We started from an antibody Fv set against the archaeal small ribosomal subunit protein eS17. How it sat was uncertain, because the modelling did not settle on a reliable placement. All the structures and binding outcomes here were computed, not measured.

The target: MGNIYTKDIKRIVKEIYDRYKDEIKDDYNTNKQIVIRYVDVKSKKVRNRIAGYLTRYYKIMKEKETSPAEEKEEISEEI

The starting design: VH: QVQLQQSGPRLVRPSQTLSLTCAISGDSVTNDFLYWSWIRQSPSRGLEWLGRTNFDDTPSNDYAVSVKSRITVNPDTSRNQFTLQLNSVTPEDTALYYCARSDTRIIRPHFEYWGQGTLVTVSS VL: QSALTQPASVSGSPGQSITISCTGTSSDIGGYDYVTWYQQHPDKAPKVLLYYVSTRPSGVSSRFSGSKSGNTASLTISGLQAEDQADYHCSSFTSGGTFVFGGGTKLTVL

A model of the two together, with the target as the first chain:
């Protein structure tokens, strides 16, 4: 299975990160609550995909602050 | 290019069901990021949001408290449209009815696209 | 019913600035940044002027600006023009997944 993130999910995640990065953690469940609070999406499937990519995006961006050569990582969805 | 085209009756008798349809072109009713709403407008109440649906949103459709017991909003994927059903109408339901789209891809929902409006009169 | 309070009418002369207020509660305007302003000309559907309190969609003049403080949002129209004569509506998204509107404000350009 390849990368399952869509252009729309990546755009939403970037906007969440840019506005709320101080609340984001390297913790999927914390970030899921951030998505519930700030994104008007009730679909559990879509919400989980956004939260999963947000967590990965946070890790990538934090590693860029200390190691800018980080490669993209594939994330599988459970549901 | 997105267009919302409304249809439905303009006169409904008290106690009957008001049914309206909103046909969508330039988008898909099945898009996970789009919500499809009904909004009405009257001189006495102004704009009033009634409810919304999306494709994956089964029993968790959102409805305004004022109409929650009487309203259903459903997608129709085969015709790329969505519908309003408002049961047990009274003359207070007389209004200009709009369908509208909101988009969560910008994470701050608003109604960017509106149908043309359908003036519905409830009277005997 | 209007969950958000707007003045019923405001007026101004061409070239002036005017401000329209929209007051809600901590459950809507005070608790979230989901304030949207719509302009509505006669026999037309509403059109988005501002969303997220102060963001202008592409094609909306910079004469329209927005802000909020506490439970009150404000729309300011600078350099008032005749075509600004319209109805103006505020709205907010609430924590329950619902939307609320103000009662609307009729702007008259003198």
């Amino acid at each position: 299975m390849g990368n399952i993130y869509t252009k729309d999910i990546k755009r939403i995640v970037k906007e969440i990160y840019d506005r709320y990065k101080d609340e984001i953690k390297d913790d999927y469940n914390t970030n899921k609550q951030i998505v519930i609070r700030y994104v008007d999406v009730k679909s559990k499937k879509v919400r989980n995909r956004i939260a999963g990519y947000l967590t990965r995006y946070y890790k990538i961006m934090k590693e860029k602050e200390t190691s800018p050569a980080e490669e993209k990582e594939e994330i599988s969805e459970e549901i | 290019q997105v267009q919302l085209q409304q249809s439905g009756p303009r006169l409904v008798r008290p106690s009957q069901t008001l049914s309206l349809t909103c046909a969508i072109s330039g988008d898909s009713v099945t898009n996970d990021f789009l919500y499809w709403s009904w909004i009405r407008q009257s001189p006495s109440r102004g704009l009033e949001w009634l409810g919304r649906t999306n494709f994956d949103d089964t029993p968790s459709n959102d409805y305004a408290v004022s109409v929650k017991s009487r309203i259903t909003v459903n997608p129709d994927t085969s015709r790329n449209q969505f519908t309003l059903q408002l049961n047990s109408v009274t003359p207070e339901d007389t209004a200009l009815y709009y369908c509208a789209r909101s988009d969560t891809r910008i994470i701050r929902p608003h109604f960017e696209y509106w149908g043309q409006g359908t003036l519905v009169t409830v009277s005997s | 019913q209007s969950a958000l309070t707007q003045p019923a009418s405001v007026s101004g002369s061409p070239g002036q600035s005017i401000t329209i207020s929209c007051t809600g509660t901590s459950s809507d305007i005070g608790g979230y940044d989901y304030v949207t302003w719509y302009q509505q000309h006669p026999d037309k559907a509403p059109k988005v002027l501002l969303y997220y309190v102060s963001t202008r969609p592409s094609g909306v003049s910079s004469r329209f600006s927005g802000s909020k403080s506490g439970n009150t949002a404000s729309l300011t129209i600078s350099g008032l023009q005749a075509e600004d004569q319209a109805d103006y509506h505020c709205s907010s998204f609430t924590s329950g997944g619902t939307f609320v509107f103000g009662g609307g404000t009729k702007l008259t350009v003198l």

H: and L: mark the binder's heavy and light chains, and target residues have no prefix. Numbering runs sequentially along each chain. Each design was compared with the best so far, the baseline.

## Design 1

H:D56E in CDR-H2 and L:Y34I in CDR-L1 were together predicted to leave binding about the same. One lengthened an acid and the other replaced an aromatic ring with a branched hydrocarbon. Neither was kept.

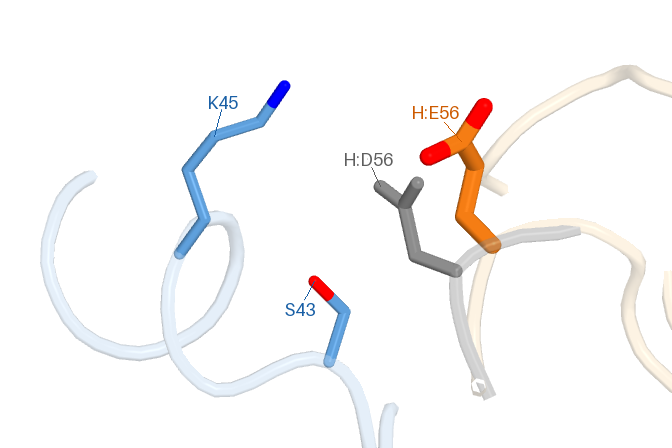
H:D56E near target S43 and K45, with the old side chain gray, the new one orange and target residues blue. Each close-up shows one of several predicted models, with close polar atoms joined by dashes; the description keeps to bonds found in a majority of the models.

## Design 2

L:F93N in CDR-L3 made little difference to predicted binding. A small polar amide replaced a hydrophobic ring, but the placement remained uncertain and the baseline stood.

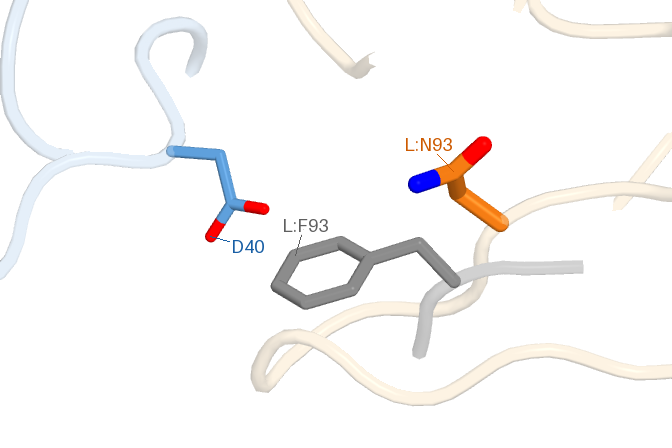
L:F93N with target D40.

## Design 3

With H:R105D in CDR-H3 and L:Y52P in CDR-L2, the Fv was expected to be a weaker binder, so both were dropped. The charge reversal or proline's backbone constraint could have been responsible, and there were no dependable contacts to tell us which.

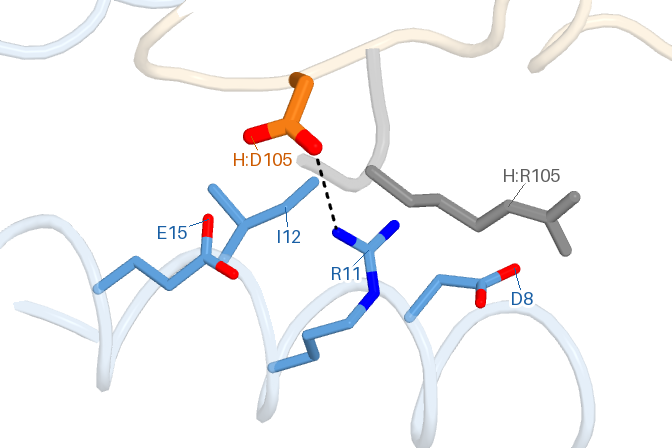
H:R105D with target D8, R11, I12 and E15.

## Design 4

Pairing H:F33R in CDR-H1 with H:R108Y in CDR-H3 was predicted to weaken binding. One loop traded a ring for a positive charge while the other did the reverse. Their effects could not be separated, and neither went forward.

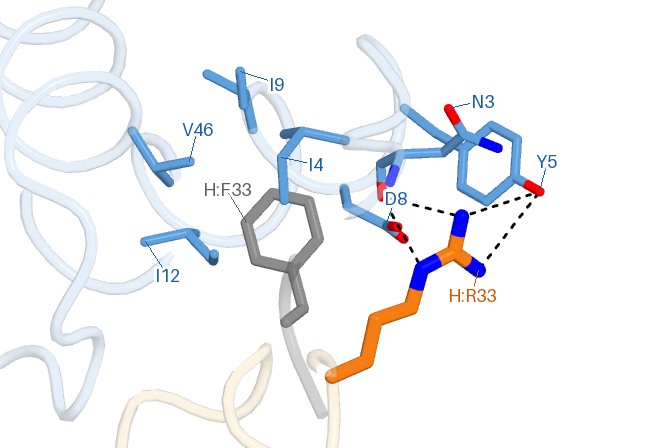
H:F33R among target residues including Y5, D8, I12 and V46.

## Design 5

H:P109N in CDR-H3, combined with L:F93N, left predicted binding roughly unchanged. Both turned nonpolar rings into amides, without yielding a trustworthy pose or a new baseline.

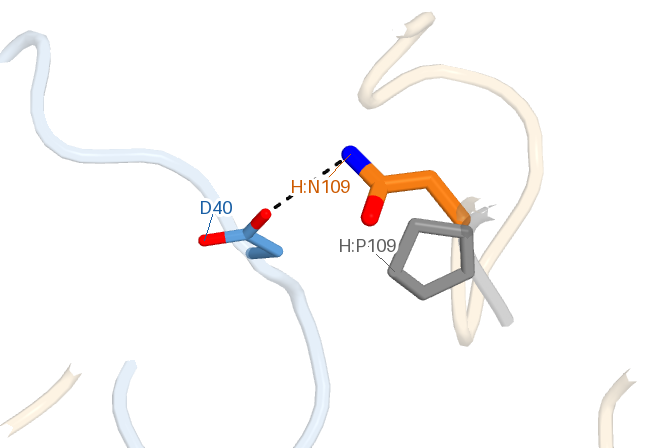
H:P109N with target D40.

## Design 6

The design carrying H:Y35F in CDR-H1 was expected to bind about as well as the baseline, and was set aside. It removed only the tyrosine hydroxyl, which apparently mattered little.

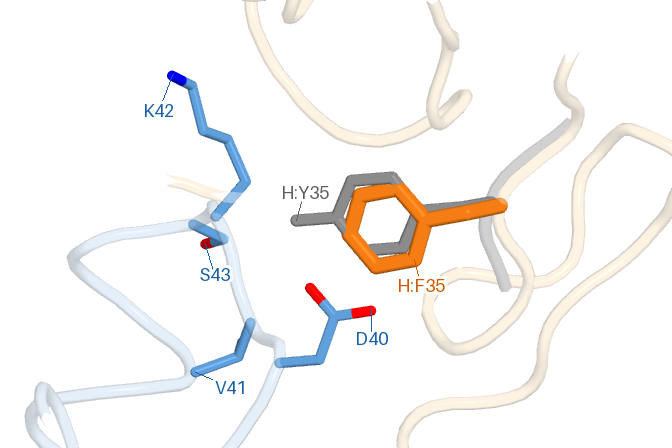
H:Y35F with target D40, V41, K42 and S43.

## Design 7

H:T104R in CDR-H3 was predicted to weaken binding and was discarded. A long, charged side chain may have fitted poorly where compact threonine had been, though the pose was too uncertain to show it.

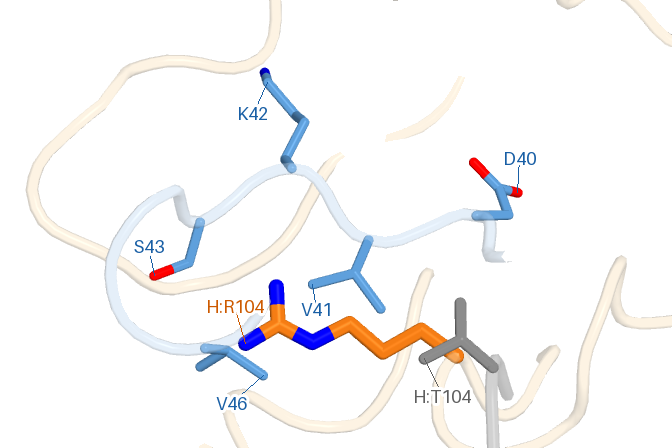
H:T104R with target D40 through S43 and V46.

## Design 8

Predicted binding hardly moved with L:Y34V. As in design 1, a branched side chain replaced this tyrosine, the placement stayed unresolved, and we retained the starting sequence.

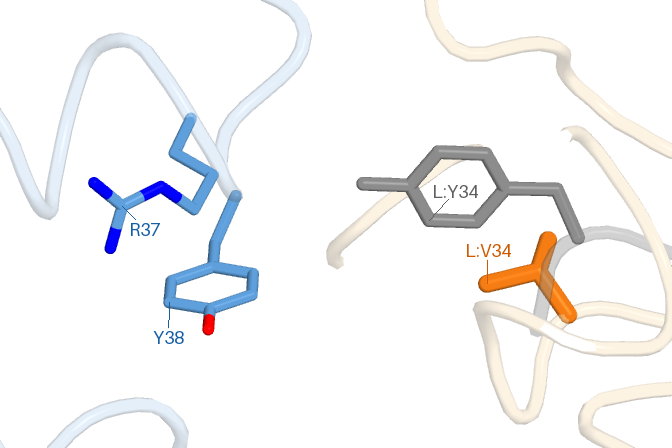
L:Y34V with target R37 and Y38.

## Design 9

H:Y35K was predicted to strengthen binding and became the baseline. The Fv now had an interpretable pose, in which the lysine just grazed D40 in a target loop. Since phenylalanine here had changed little, a positive charge near that acid, or removal of the ring, may have helped. So slight a contact does not fully explain the gain.

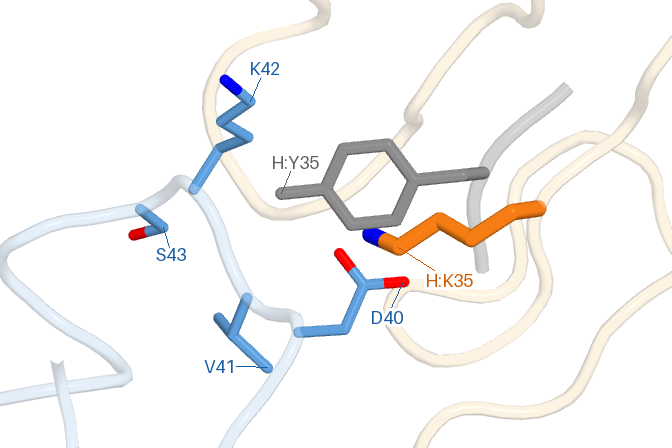
H:Y35K with target D40, V41, K42 and S43.

## Design 10

L:Y32N in CDR-L1 had no clear effect on predicted binding and was not kept. The tyrosine had rested against target R37, whereas asparagine made no lasting contact, which suggests that this packing was dispensable.

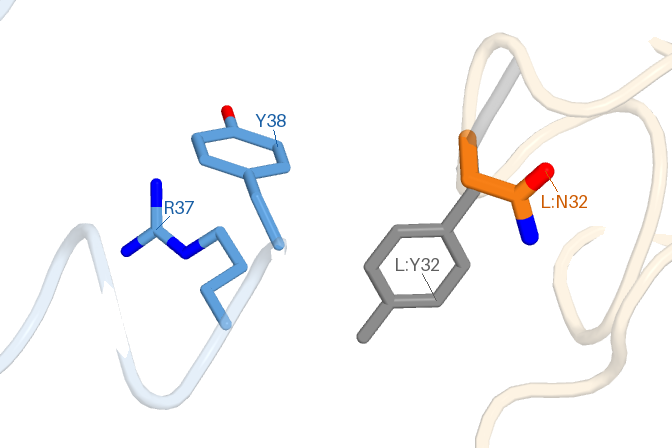
L:Y32N with target R37 and Y38.

## Design 11

H:D32I in CDR-H1 and L:T55E in CDR-L2 gave what was expected to be a stronger binder, and both were carried forward. H:D32 had packed against target Y5 and hydrogen-bonded to it, and isoleucine kept only the packing. L:T55 had lacked a consistent partner, but glutamate formed a salt bridge with R19 on a target helix. The new charge pair, a more hydrophobic neighbor for Y5, or both could account for the gain.

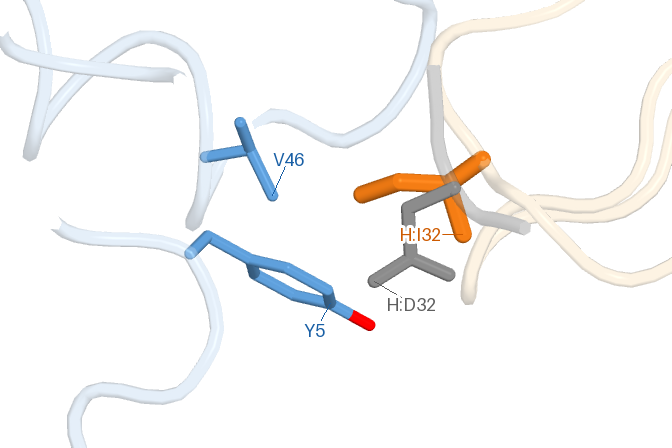
H:D32I with target Y5 and V46.

## Design 12

H:R108P in CDR-H3 was predicted to strengthen binding, and it joined the baseline. Neither residue held a steady contact with the target, but other positions gained some. The H:I107 backbone hydrogen-bonded to R19, H:P109 settled against D40, and L:Y32 reached Y38. Proline may have held the loop in a useful shape, an indirect way to improve an interface.

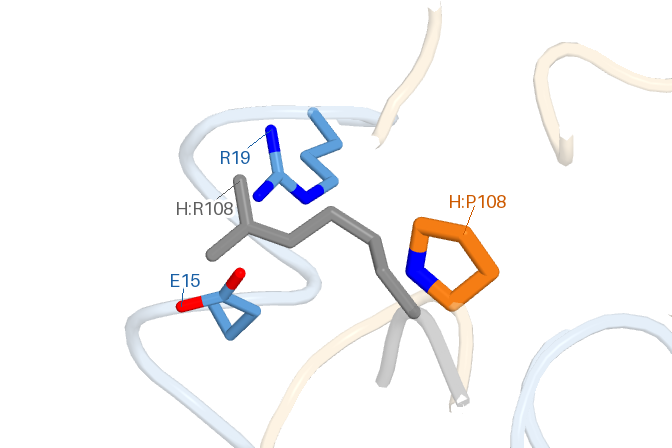
H:R108P with target E15 and R19.

## Design 13

With H:I32H and L:Y32N, binding was expected to stay about level, so neither was adopted. Histidine kept the packing against Y5 and added a hydrogen bond, while asparagine gave up R37 and Y38. Both positions may be tolerant, or small effects may have cancelled.

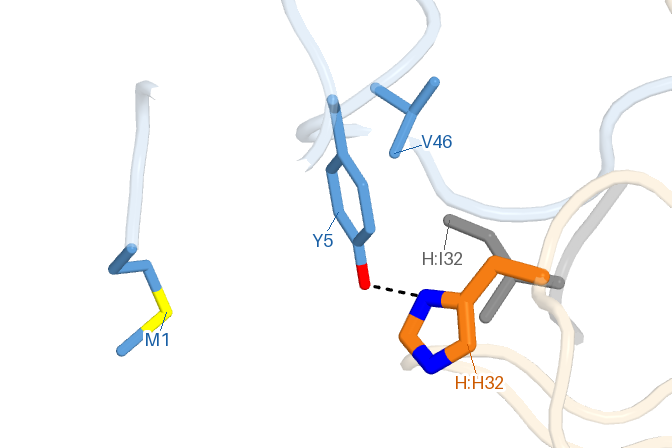
H:I32H with target M1, Y5 and V46.

## Design 14

The combination of H:I107T in CDR-H3 and L:Y52F was expected to be a weaker binder and was dropped. Isoleucine had lain against E15 and R19. Threonine kept the R19 contacts and added a backbone hydrogen bond to E15, but lost the packing there. At L:52, either ring leaned on R19. Reduced nonpolar contact with the helix is a plausible cause, although the missing tyrosine hydroxyl cannot be excluded.

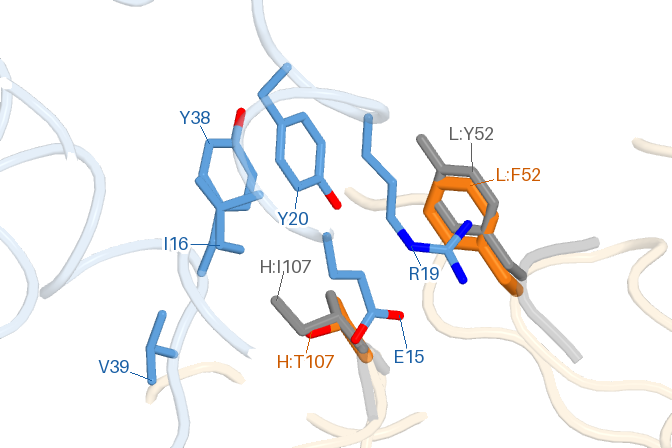
H:I107T and L:Y52F with target residues including E15, I16, R19 and Y20.

## Design 15

On its own, H:R105L was predicted to weaken binding, so arginine stayed. It had stretched across D8, R11 and I12, forming a salt bridge with D8. Leucine still touched D8 and I12 but could not pair with the acid, a loss that seemingly outweighed any relief from R11's like charge. Elsewhere, H:I107 gained packing with I12 and Y20, while H:F33 lost I12 and H:D57 lost its hydrogen bond to S43.

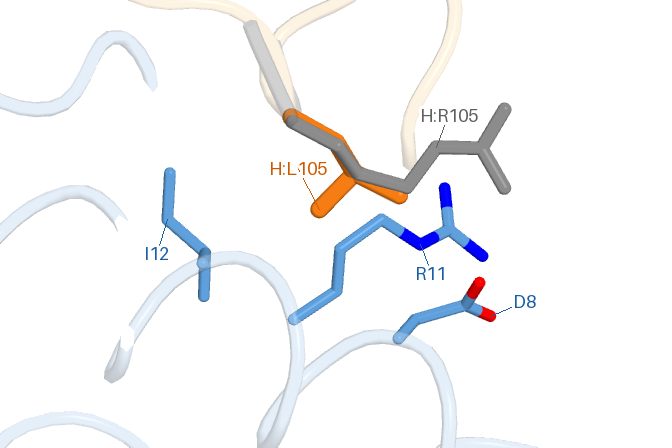
H:R105L with target D8, R11 and I12.

## Design 16

Together, H:R105P and L:Y32N were predicted to weaken binding greatly, and both were rejected. Proline kept I12 and made a backbone-to-backbone hydrogen bond with D40, but lost D8 and R11. Asparagine again let go of R37 and Y38.

The interface also rearranged. CDR-H1 gained contacts with D40, V41 and V46, while H:D56 left S43 and H:I107 lost its E15 packing and R19 hydrogen bond. Because L:Y32N had been tolerated earlier, the likelier cause was proline, which removed the salt bridge and may have distorted the loop.

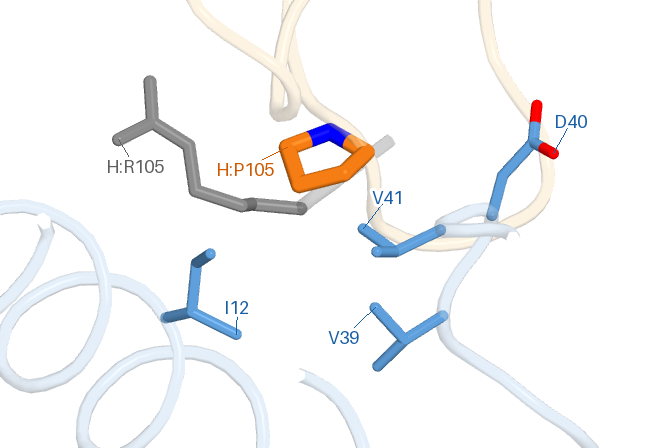
H:R105P with target I12, V39, D40 and V41, the old binder laid onto the new pose.

## Design 17

L:F93H left expected binding much as it was, and the baseline held. Histidine lost phenylalanine's packing against D40, and H:P109 lost its contact there too. Evidently neither contact was essential to the prediction.

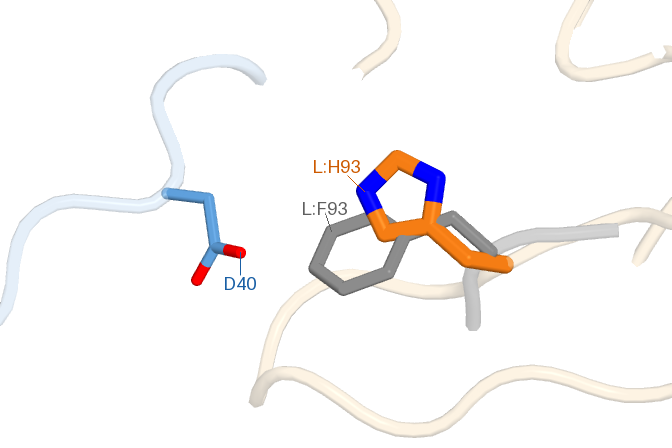
L:F93H with target D40.

## Design 18

H:D57S in CDR-H2 was predicted neither to strengthen nor to weaken binding appreciably, and was left out. Aspartate had touched M1 and S43 and hydrogen-bonded to the latter, while serine only brushed S43. Those interactions seemed to add little.

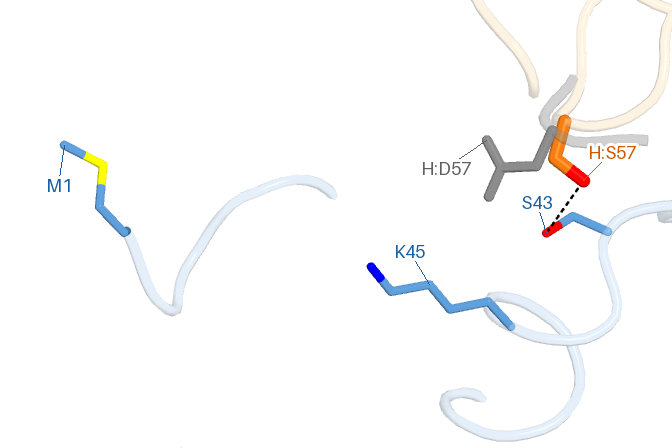
H:D57S with target M1, S43 and K45.

## The overall picture

The best was design 12, carrying H:D32I, H:Y35K, H:R108P and L:T55E. It was expected to be a far stronger binder than the start, and its interface was modelled with moderate confidence.

Its sequence: VH: QVQLQQSGPRLVRPSQTLSLTCAISGDSVTNIFLKWSWIRQSPSRGLEWLGRTNFDDTPSNDYAVSVKSRITVNPDTSRNQFTLQLNSVTPEDTALYYCARSDTRIIPPHFEYWGQGTLVTVSS VL: QSALTQPASVSGSPGQSITISCTGTSSDIGGYDYVTWYQQHPDKAPKVLLYYVSERPSGVSSRFSGSKSGNTASLTISGLQAEDQADYHCSSFTSGGTFVFGGGTKLTVL

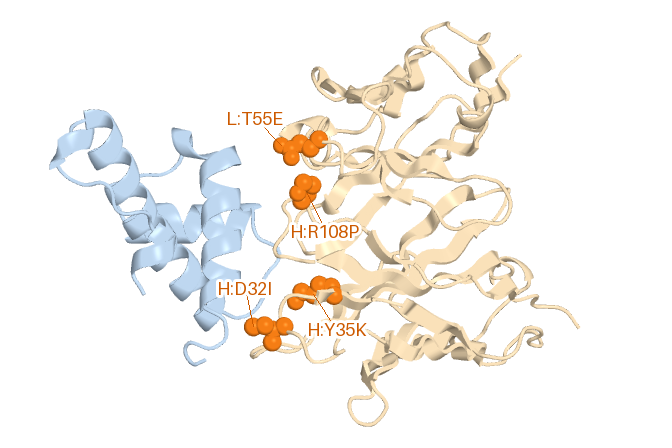
The whole complex, with the target pale blue, the binder pale orange and side chains that differ from the start as orange spheres.

So what did this target want? Along the helix from D8 to R19, the predictions favored arginine at H:105 to pair with D8. They also favored hydrophobic isoleucine at H:107 across E15 and R19, and an acid at L:55 facing R19, though both lessons came from paired edits. Lysine at H:35 and proline at H:108 each helped despite little direct contact.

In the final model, aromatic H:F33 covered Y5, D8, I12 and V46, beside H:32, where isoleucine or histidine could pack against Y5. At the target loop, compact H:T104 lay against D40, while H:R52 paired with D40 and framework H:D62 with K42, two salt bridges that no edit tested. L:32, L:93 and H:57 were more forgiving.

The predictions argued against removing the positive charge at H:105, especially with proline, and against arginine at H:104. Less certainly, they also disfavored replacing the rings at H:33 and L:52 with arginine and proline, respectively.